Researcher: The target is a carboxymuconolactone decarboxylase family protein from Corynebacterium urogenitale.
Target sequence: MAFMCDSLPLDEVTPGAYRALLDLLRVSRSTSRRAQLPADIRELVCVRASQLNGCNVCLDVHIPLAVRAGVAREKLAALEKRRDPPANGAVQWTEAEVAALDLAERLTLTADPRWGNKTELAQAVARAAEVFSREQIAALEWTVVTINSFNRVSILGDL
Starting nanobody, numbered sequentially along the chain: EVQLQESGGGLVQAGGSLRLSCAASGSISGGILVGWYRQAPGKQREVVAVIILQFIEEYVDSVKGRFTISRDNAKNTVYLQMNSLKPEDTAVYYCNVKRFFRGRKEEWGKGTLVTVSS

Co-folded model of the target and the binder:
């Protein structure tokens, strides 16, 4: 039996809660600007989290934003296989990109033993501190929290 | 199905202004991406300006500072204010709305021609 023919996305059923999520996004982006977190790093992290969570809607949003923020197209194409690249897929990642991506991946998949544990997450934060200021790390962490929340809401709205 | 209808195109002298409107037959308040694209003869359709999640505005570099996108959800309408027009802005301009729906995620308008003379 089909119990539901259509999904009822959270932005329609609970518009106040969705508006609060949009407000969080607005604050997260202003926090990133004030911390001088580079826009290309912010969008690269959003794309990666959206890949890990399987959010096609969020990819439709964030891939174009990443390109406009200056993320090279070959980096976006190589991103999903960054840790296991093909033999002739030599993409050079900066130290900042590696630190931001490692933090984003581990924070998104905190319960997945393939991505480590809480100790390894703490080490990823410590490595990020070698290339980012304290304020940039906070902005990056809020970016990851925010995109993960949007991933869930958008997936539920796209059933 | 939401239908989109563009208006406001026409012939204008370089340096002039036009305001494009895109009227939707239904609500666009749930639009994740709402925007304007253009296609010049012999070229691929390109993004001009988009509003993402109601407040994030992005513009192609060639129009920054000259074009302004806006939306009025109460009127189900999207606007593109085009100032300081150049001959290279000549194109058919299309309105686009992307939303979440089972089986339907995107709507395009039929386009409105903008011609900018020398």
């Amino acid at each position: 039996m089909a119990f539901m023919c259509d999904s009822l996305p959270l932005d329609e059923v609970t518009p106040g809660a969705y508006r609060a999520l949009l407000d969080l996004l607005r604050v997260s982006r202003s926090t990133s600007r004030r911390a001088q977190l580079p826009a290309d790093i912010r969008e690269l992290v959003c794309v990666r989290a959206s890949q890990l969570n399987g959010c096609n809607v969020c990819l439709d949003v964030h891939i174009p934003l990443a390109v406009r923020a200056g993320v090279a197209r070959e980096k976006l194409a190589a991103l999903e296989k960054r840790r296991d690249p093909p033999a002739n897929g030599a993409v050079q990642w900066t130290e900042a990109e590696v630190a931001a991506l490692d933090l984003a991946e581990r924070l998104t998949l905190t319960a997945d033993p393939r991505w480590g544990n809480k100790t390894e997450l703490a080490q990823a934060v410590a490595r990020a501190a070698e290339v980012f200021s304290r304020e940039q790390i906070a902005a990056l962490e809020w970016t990851v929290v925010t995109i993960n929340s949007f991933n869930r809401v958008s997936i539920l709205g796209d059933l | 199905e939401v239908q989109l209808q563009e208006s406001g195109g026409g012939l204008v002298q370089a340096g002039g202004s036009l305001r494009l409107s895109c009227a939707a037959s239904g609500s666009i308040s749930g639009g994740i991406l709402v925007g304007w694209y253009r296609q010049a003869p012999g070229k691929q359709r390109e993004v001009v300006a988009v509003i993402i999640l109601q407040f994030i505005e992005e513009y192609v570099d060639s129009v920054k500072g000259r074009f302004t996108i806006s939306r009025d959800n109460a009127k189900n309408t999207v606007y593109l204010q085009m100032n300081s027009l150049k001959p290279e802005d000549t194109a058919v301009y299309y309105c686009n709305v992307k939303r979440f729906f089972r089986g339907r995620k995107e709507e395009w308008g039929k386009g409105t021609l903008v011609t900018v003379s020398s």
Every structure and every effect on binding discussed here is the output of a prediction model, not of a laboratory measurement. The first mutation is G30N, in CDR1. What does it do?

Modeller: In the starting design, G30 has no side chain and only grazes the target's D11. With asparagine there, predicted binding is unchanged, so the working design stays as it is. N30 does form a hydrogen bond to the target's D11. One added polar contact at this spot probably counts for little in this version of the interface.

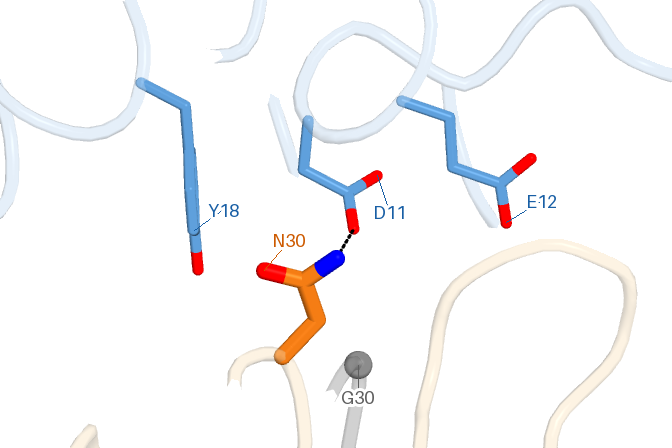
G30N in close-up, with the old side chain gray, the new one orange and the target's D11, E12 and Y18 blue. Only one of the repeated predictions is pictured each time, with dashes for its possible hydrogen bonds; the description keeps to bonds found in a majority of the models.

Researcher: Now CDR2. What happens with I56Q?

Modeller: I56 rests its greasy side chain against the target's R29. The mutation brings a large predicted loss, and the starting design remains the working design. The model finds no reliable placement for Q56, so there are no new contacts to interpret. A likely reason is polarity: glutamine is similar in length but gives up the hydrophobic surface that isoleucine offers.

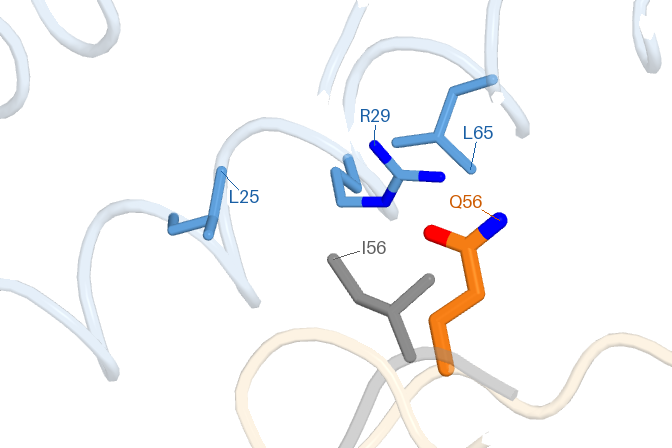
I56Q in close-up, with the target's L25, R29 and L65.

Researcher: And L33P, back in CDR1?

Modeller: L33 has only a marginal contact with the target's D60, so little seems to be at stake directly. Even so, L33P is expected to reduce affinity severely, and it is not carried forward. The predicted pose is too uncertain to show what P33 touches. Proline restricts the backbone, so the harm may come from a change in the loop's shape rather than from the lost leucine contact.

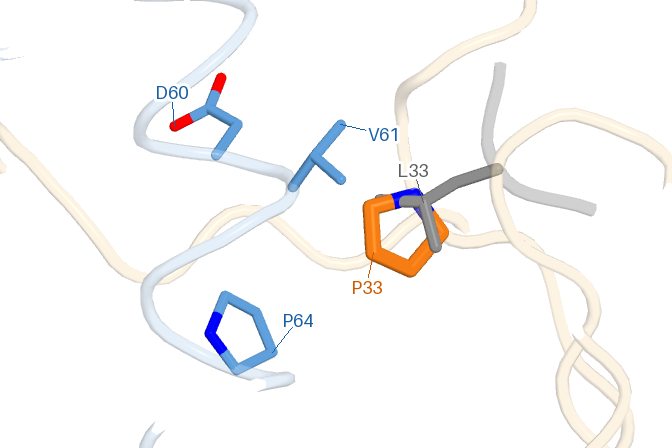
L33P in close-up, with the target's D60, V61 and P64.

Researcher: The next round is F55D, in CDR2. What is F55 doing before the change?

Modeller: Its aromatic ring lies against the target's L25 and R26. Aspartate in its place is predicted to weaken binding, a plain loss, so F55 stays. No trustworthy position emerges for D55. The negative charge could in principle suit the nearby arginine, but it apparently doesn't make up for losing a large hydrophobic ring beside L25.

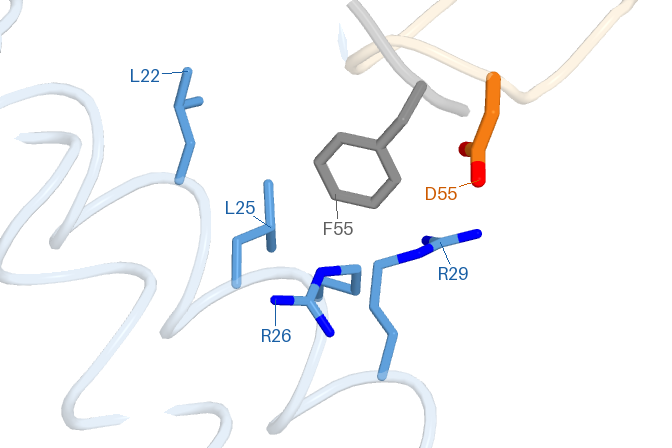
F55D in close-up, with the target's L22, L25, R26 and R29.

Researcher: F55W keeps an aromatic ring at the same position. How does that compare?

Modeller: The starting point is the same, with F55 against the target's L25 and R26. Predicted binding is again reduced, and the working design does not change. W55 has no dependable modelled pose either. Tryptophan is aromatic but bulkier than phenylalanine, so size may matter here as well as hydrophobic character.

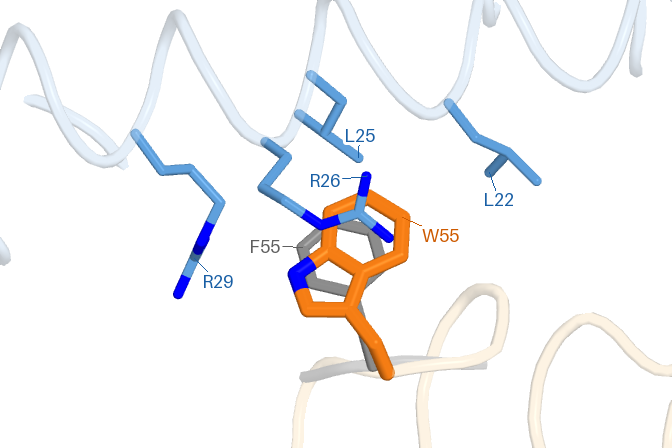
F55W in close-up, with the target's L22, L25, R26 and R29.

Researcher: Two positions earlier in CDR2 is L53. What does L53Y do?

Modeller: L53 sits against the target's L22 and F150. Replacing it with tyrosine gives a large predicted gain, and L53Y becomes part of the working design. Y53 keeps both of those contacts, reaches the target's L25 and H62 as well, and forms a hydrogen bond to H62. Tyrosine probably suits this spot because it pairs an aromatic ring with a polar hydroxyl.

Other contacts shift too. The backbone of G30 now hydrogen-bonds to the target's D11, I32 meets V61, and the binder's D61 forms a salt bridge with the target's R68. E58 loses its packing against R68.

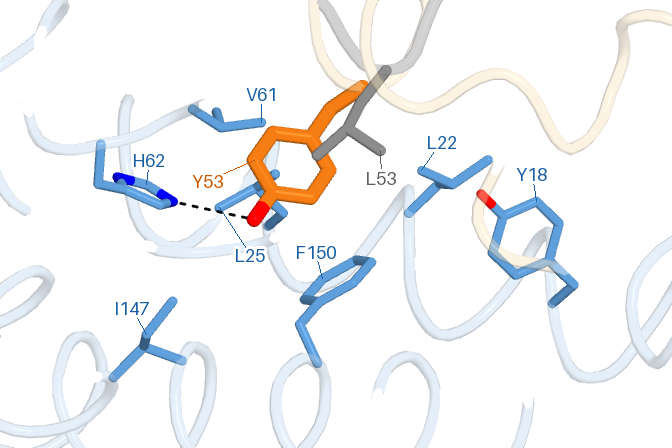
L53Y in close-up, with the target's Y18, L22, L25, V61, H62, I147 and F150.

Researcher: With Y53 in place, the next round changes two CDR3 residues together: F100L + G103R.

Modeller: In the working design, F100 lies against the target's Y18, F150 and S154, while G103 shares a backbone-to-backbone hydrogen bond with G157. The pair is predicted to strengthen binding, a plain gain, and both mutations are carried forward.

L100 still covers F150 and S154 and now meets V153, though it no longer reaches Y18. R103 keeps the backbone bond and adds contact with the target's D158, where opposite charges may help. Elsewhere, L33 now touches V61, and R102 gains contact with P9 and a salt bridge with D11. This round can't show how much each mutation contributes.

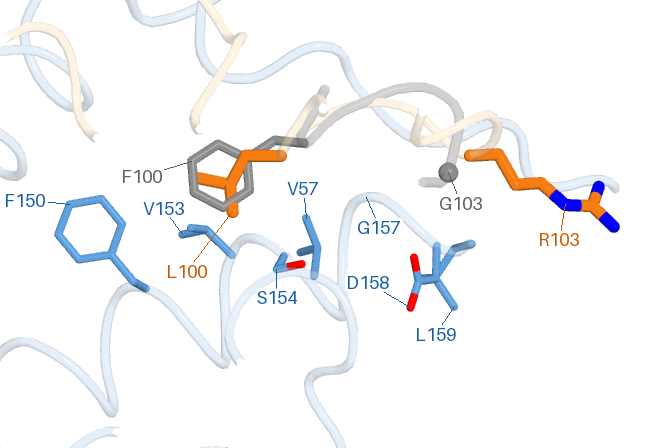
F100L + G103R in close-up, with the target's V57, F150, V153, S154, G157, D158 and L159.

Researcher: Position 56 comes up again, this time as I56D.

Modeller: I56 still leans on the target's R29. The aspartate is expected to reduce affinity sharply, so isoleucine stays. D56 does form a salt bridge with R29, yet E58 loses contact with the target's L65, and K98 loses its salt bridge with D60. As with glutamine, a polar side chain replaces a hydrophobic one, and here even an attractive charge pairing doesn't seem to compensate.

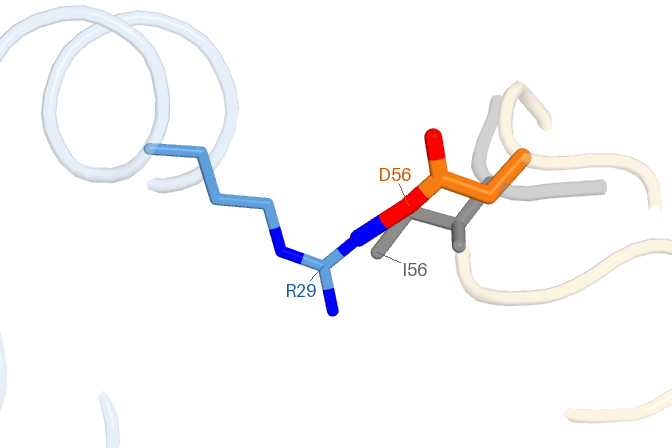
I56D in close-up, with the target's R29.

Researcher: What about L100Y + F101Y, side by side in CDR3?

Modeller: L100 covers the target's F150, V153 and S154, and F101 fits among L10, D11, Y18 and V153. Together the two tyrosines bring a predicted loss, and neither is kept. Y100 now touches V57 instead, while Y101 moves to P9 and makes a backbone-to-backbone hydrogen bond with G157. I32 gains contact with V57, but R102 loses P9 and its salt bridges with D11 and E12.

The added hydroxyl groups may fit poorly in this largely hydrophobic pocket. The round doesn't reveal which tyrosine matters more.

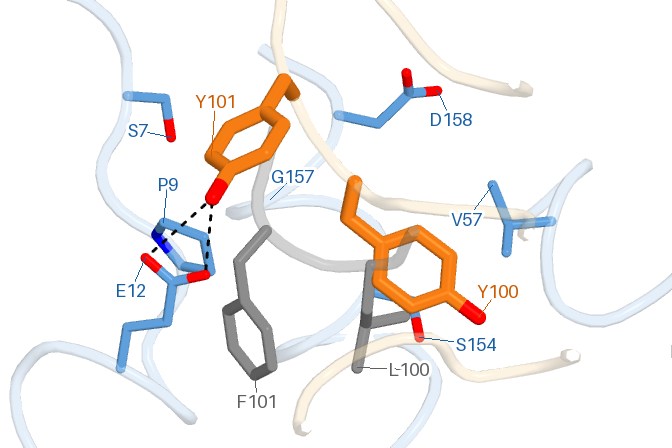
L100Y + F101Y in close-up, the old binder laid onto the new pose, with the target's S7, P9, E12, V57, S154, G157 and D158.

Researcher: G30N returns, now in a working design that carries Y53, L100 and R103. Does the context matter?

Modeller: Here G30 already hydrogen-bonds to the target's D11 through its backbone. This time predicted binding is improved, and G30N joins the working design. N30 hydrogen-bonds to D11 and also packs against it, contact that glycine has no side chain to provide. At the same time, K98 loses its salt bridge with D60, and R102 loses contact with P9. The contacts don't fully explain why the same mutation is neutral in the starting design.

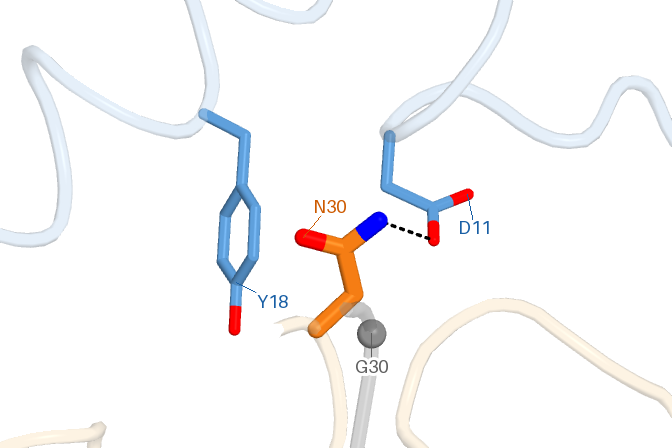
G30N in close-up within the later design, with the target's D11 and Y18.

Researcher: The next round pairs I32L in CDR1 with R103G in CDR3.

Modeller: I32 sits against the target's V61, and R103 holds the backbone-to-backbone hydrogen bond with G157. The combination is predicted to weaken binding greatly, so it is set aside. L32 keeps the V61 contact, but G103 has no lasting contact with the target. F101 gains P9, while N30 loses its hydrogen bond to D11, L33 loses V61 and K98 loses D60. Losing the arginine side chain and the backbone bond together may loosen this part of CDR3, but the pair alone can't apportion the damage.

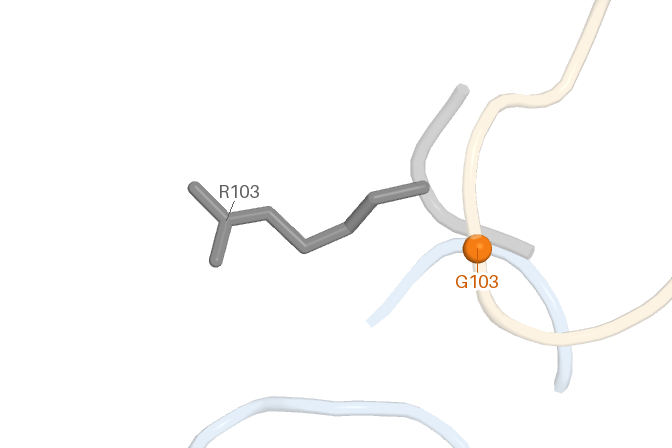
R103G in close-up from the I32L + R103G round, the old binder laid onto the new pose, with no target residue close enough to be drawn.

Researcher: Then R103G alone is informative. What does it do?

Modeller: The old residue is the same R103, bonded through its backbone to the target's G157. On its own, R103G gives a plain predicted loss, smaller than that of the pair, and arginine stays. G103 only skims V57, G157 and D158. L33 loses V61, L100 loses F150 and R102 loses its salt bridge with D11, despite new contacts from I32 to V57 and F101 to P9, and a salt bridge from K98 to D60.

Glycine's flexibility may leave the loop less well held. The larger loss for the pair also suggests that I32L carries a cost of its own.

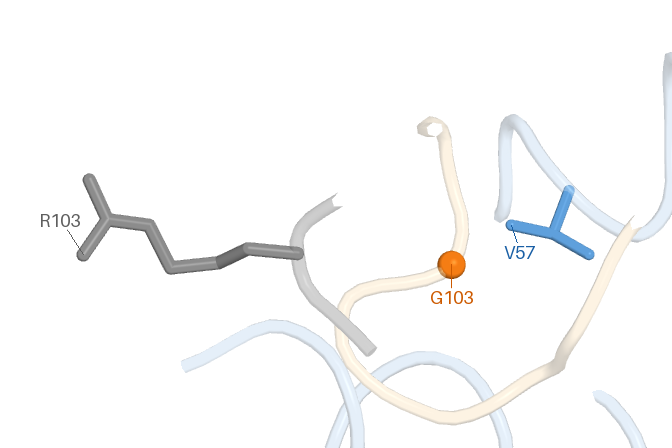
R103G alone in close-up, the old binder laid onto the new pose, with the target's V57.

Researcher: Now L100I, a swap between two hydrophobic residues.

Modeller: L100 covers the target's Y18, F150 and S154. With isoleucine, predicted affinity holds steady, and the working design keeps leucine. I100 retains F150 and S154 but gives up Y18, and K105 loses a hydrogen bond to S154. The two side chains are alike in size and hydrophobicity, which probably explains the small effect.

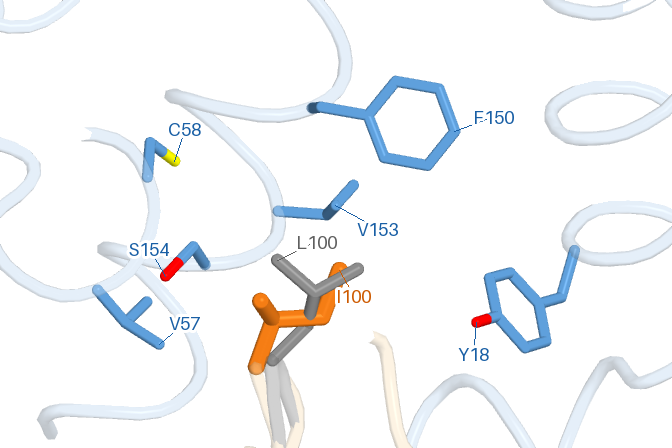
L100I in close-up, with the target's Y18, V57, C58, F150, V153 and S154.

Researcher: And G31N, next to N30 in CDR1?

Modeller: G31 just brushes the target's Y18. The mutation makes no real difference to predicted binding, and G31 remains. N31 finds no stable contact with the target, so its polar group probably has little to work with.

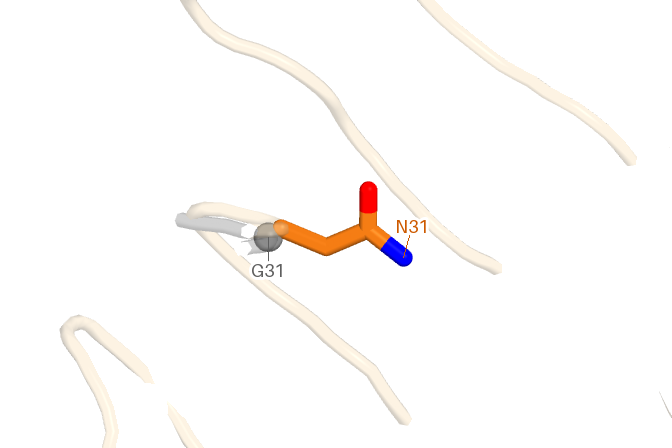
G31N in close-up, with no target residue close enough to be drawn.

Researcher: What about R99T + F101T, both in CDR3?

Modeller: R99 makes only slight contact with the target's V57, whereas F101 is well buried against L10, D11, Y18 and V153. The pair is expected to reduce affinity, a plain loss, and is not adopted. T99 hovers near D11 and V57. T101 touches P9, D11, V153 and G157 and hydrogen-bonds to D11. L100 gains contact with V153 and a backbone hydrogen bond to S154.

Against that, N30 and R102 lose their bonds to D11, and R103 loses its backbone bond to G157. Threonine is much smaller than phenylalanine, so lost hydrophobic bulk at 101 is a plausible cause, though the two mutations aren't separated.

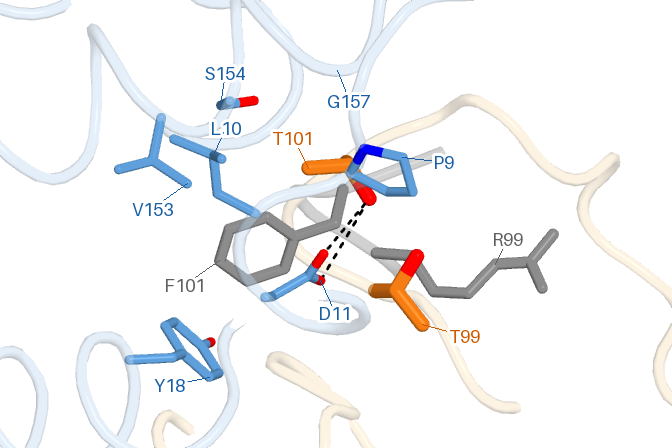
R99T + F101T in close-up, with the target's P9, L10, D11, Y18, V153, S154 and G157.

Researcher: Which design stands at the end?

Modeller: The best is the starting nanobody with G30N + L53Y + F100L + G103R, and its predicted binding is much improved over the start.
Final nanobody: EVQLQESGGGLVQAGGSLRLSCAASGSISNGILVGWYRQAPGKQREVVAVIIYQFIEEYVDSVKGRFTISRDNAKNTVYLQMNSLKPEDTAVYYCNVKRLFRRRKEEWGKGTLVTVSS

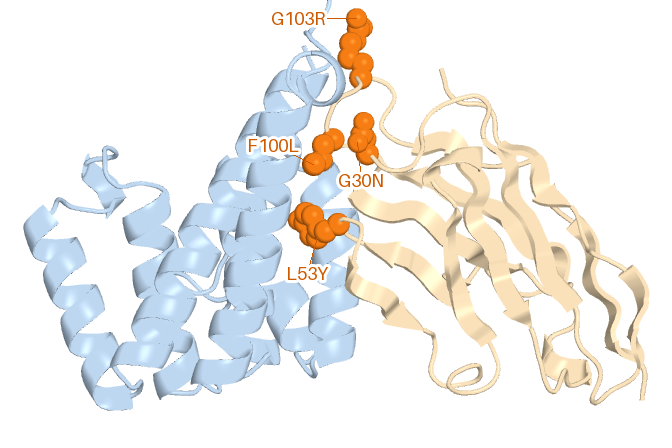
The whole final complex, target pale blue and binder pale orange, with the side chains that differ from the start shown as orange spheres.

Researcher: So what does this target want from a binder?

Modeller: The predictions favor hydrophobic side chains of the right size, supported by well-placed polar groups. In CDR2, position 53 favors tyrosine, which covers the target's L22, L25 and F150 and bonds to H62. Position 55 favors phenylalanine over both aspartate and tryptophan. Position 56 favors isoleucine; glutamine and aspartate are both heavily penalized, even when aspartate pairs with R29.

In CDR3, position 100 accepts leucine or isoleucine against F150 and S154. Phenylalanine at 101 looks valuable, but both of its replacements are modelled alongside another mutation. Arginine at 103 is favored over glycine, as the single change shows.

In CDR1, asparagine at 30 helps beside D11, but only in the improved design. Position 31 tolerates asparagine without benefit, proline at 33 is best avoided, and isoleucine at 32 seems preferable to leucine, with some doubt.

Charge pairs complete the modelled interface: the binder's R102 with the target's D11 and E12, E58 and D61 with R68, and K105 with D158. None of those binder residues is mutated here, so their importance remains open. The same goes for the binder's K64, which sits near the like-charged R68.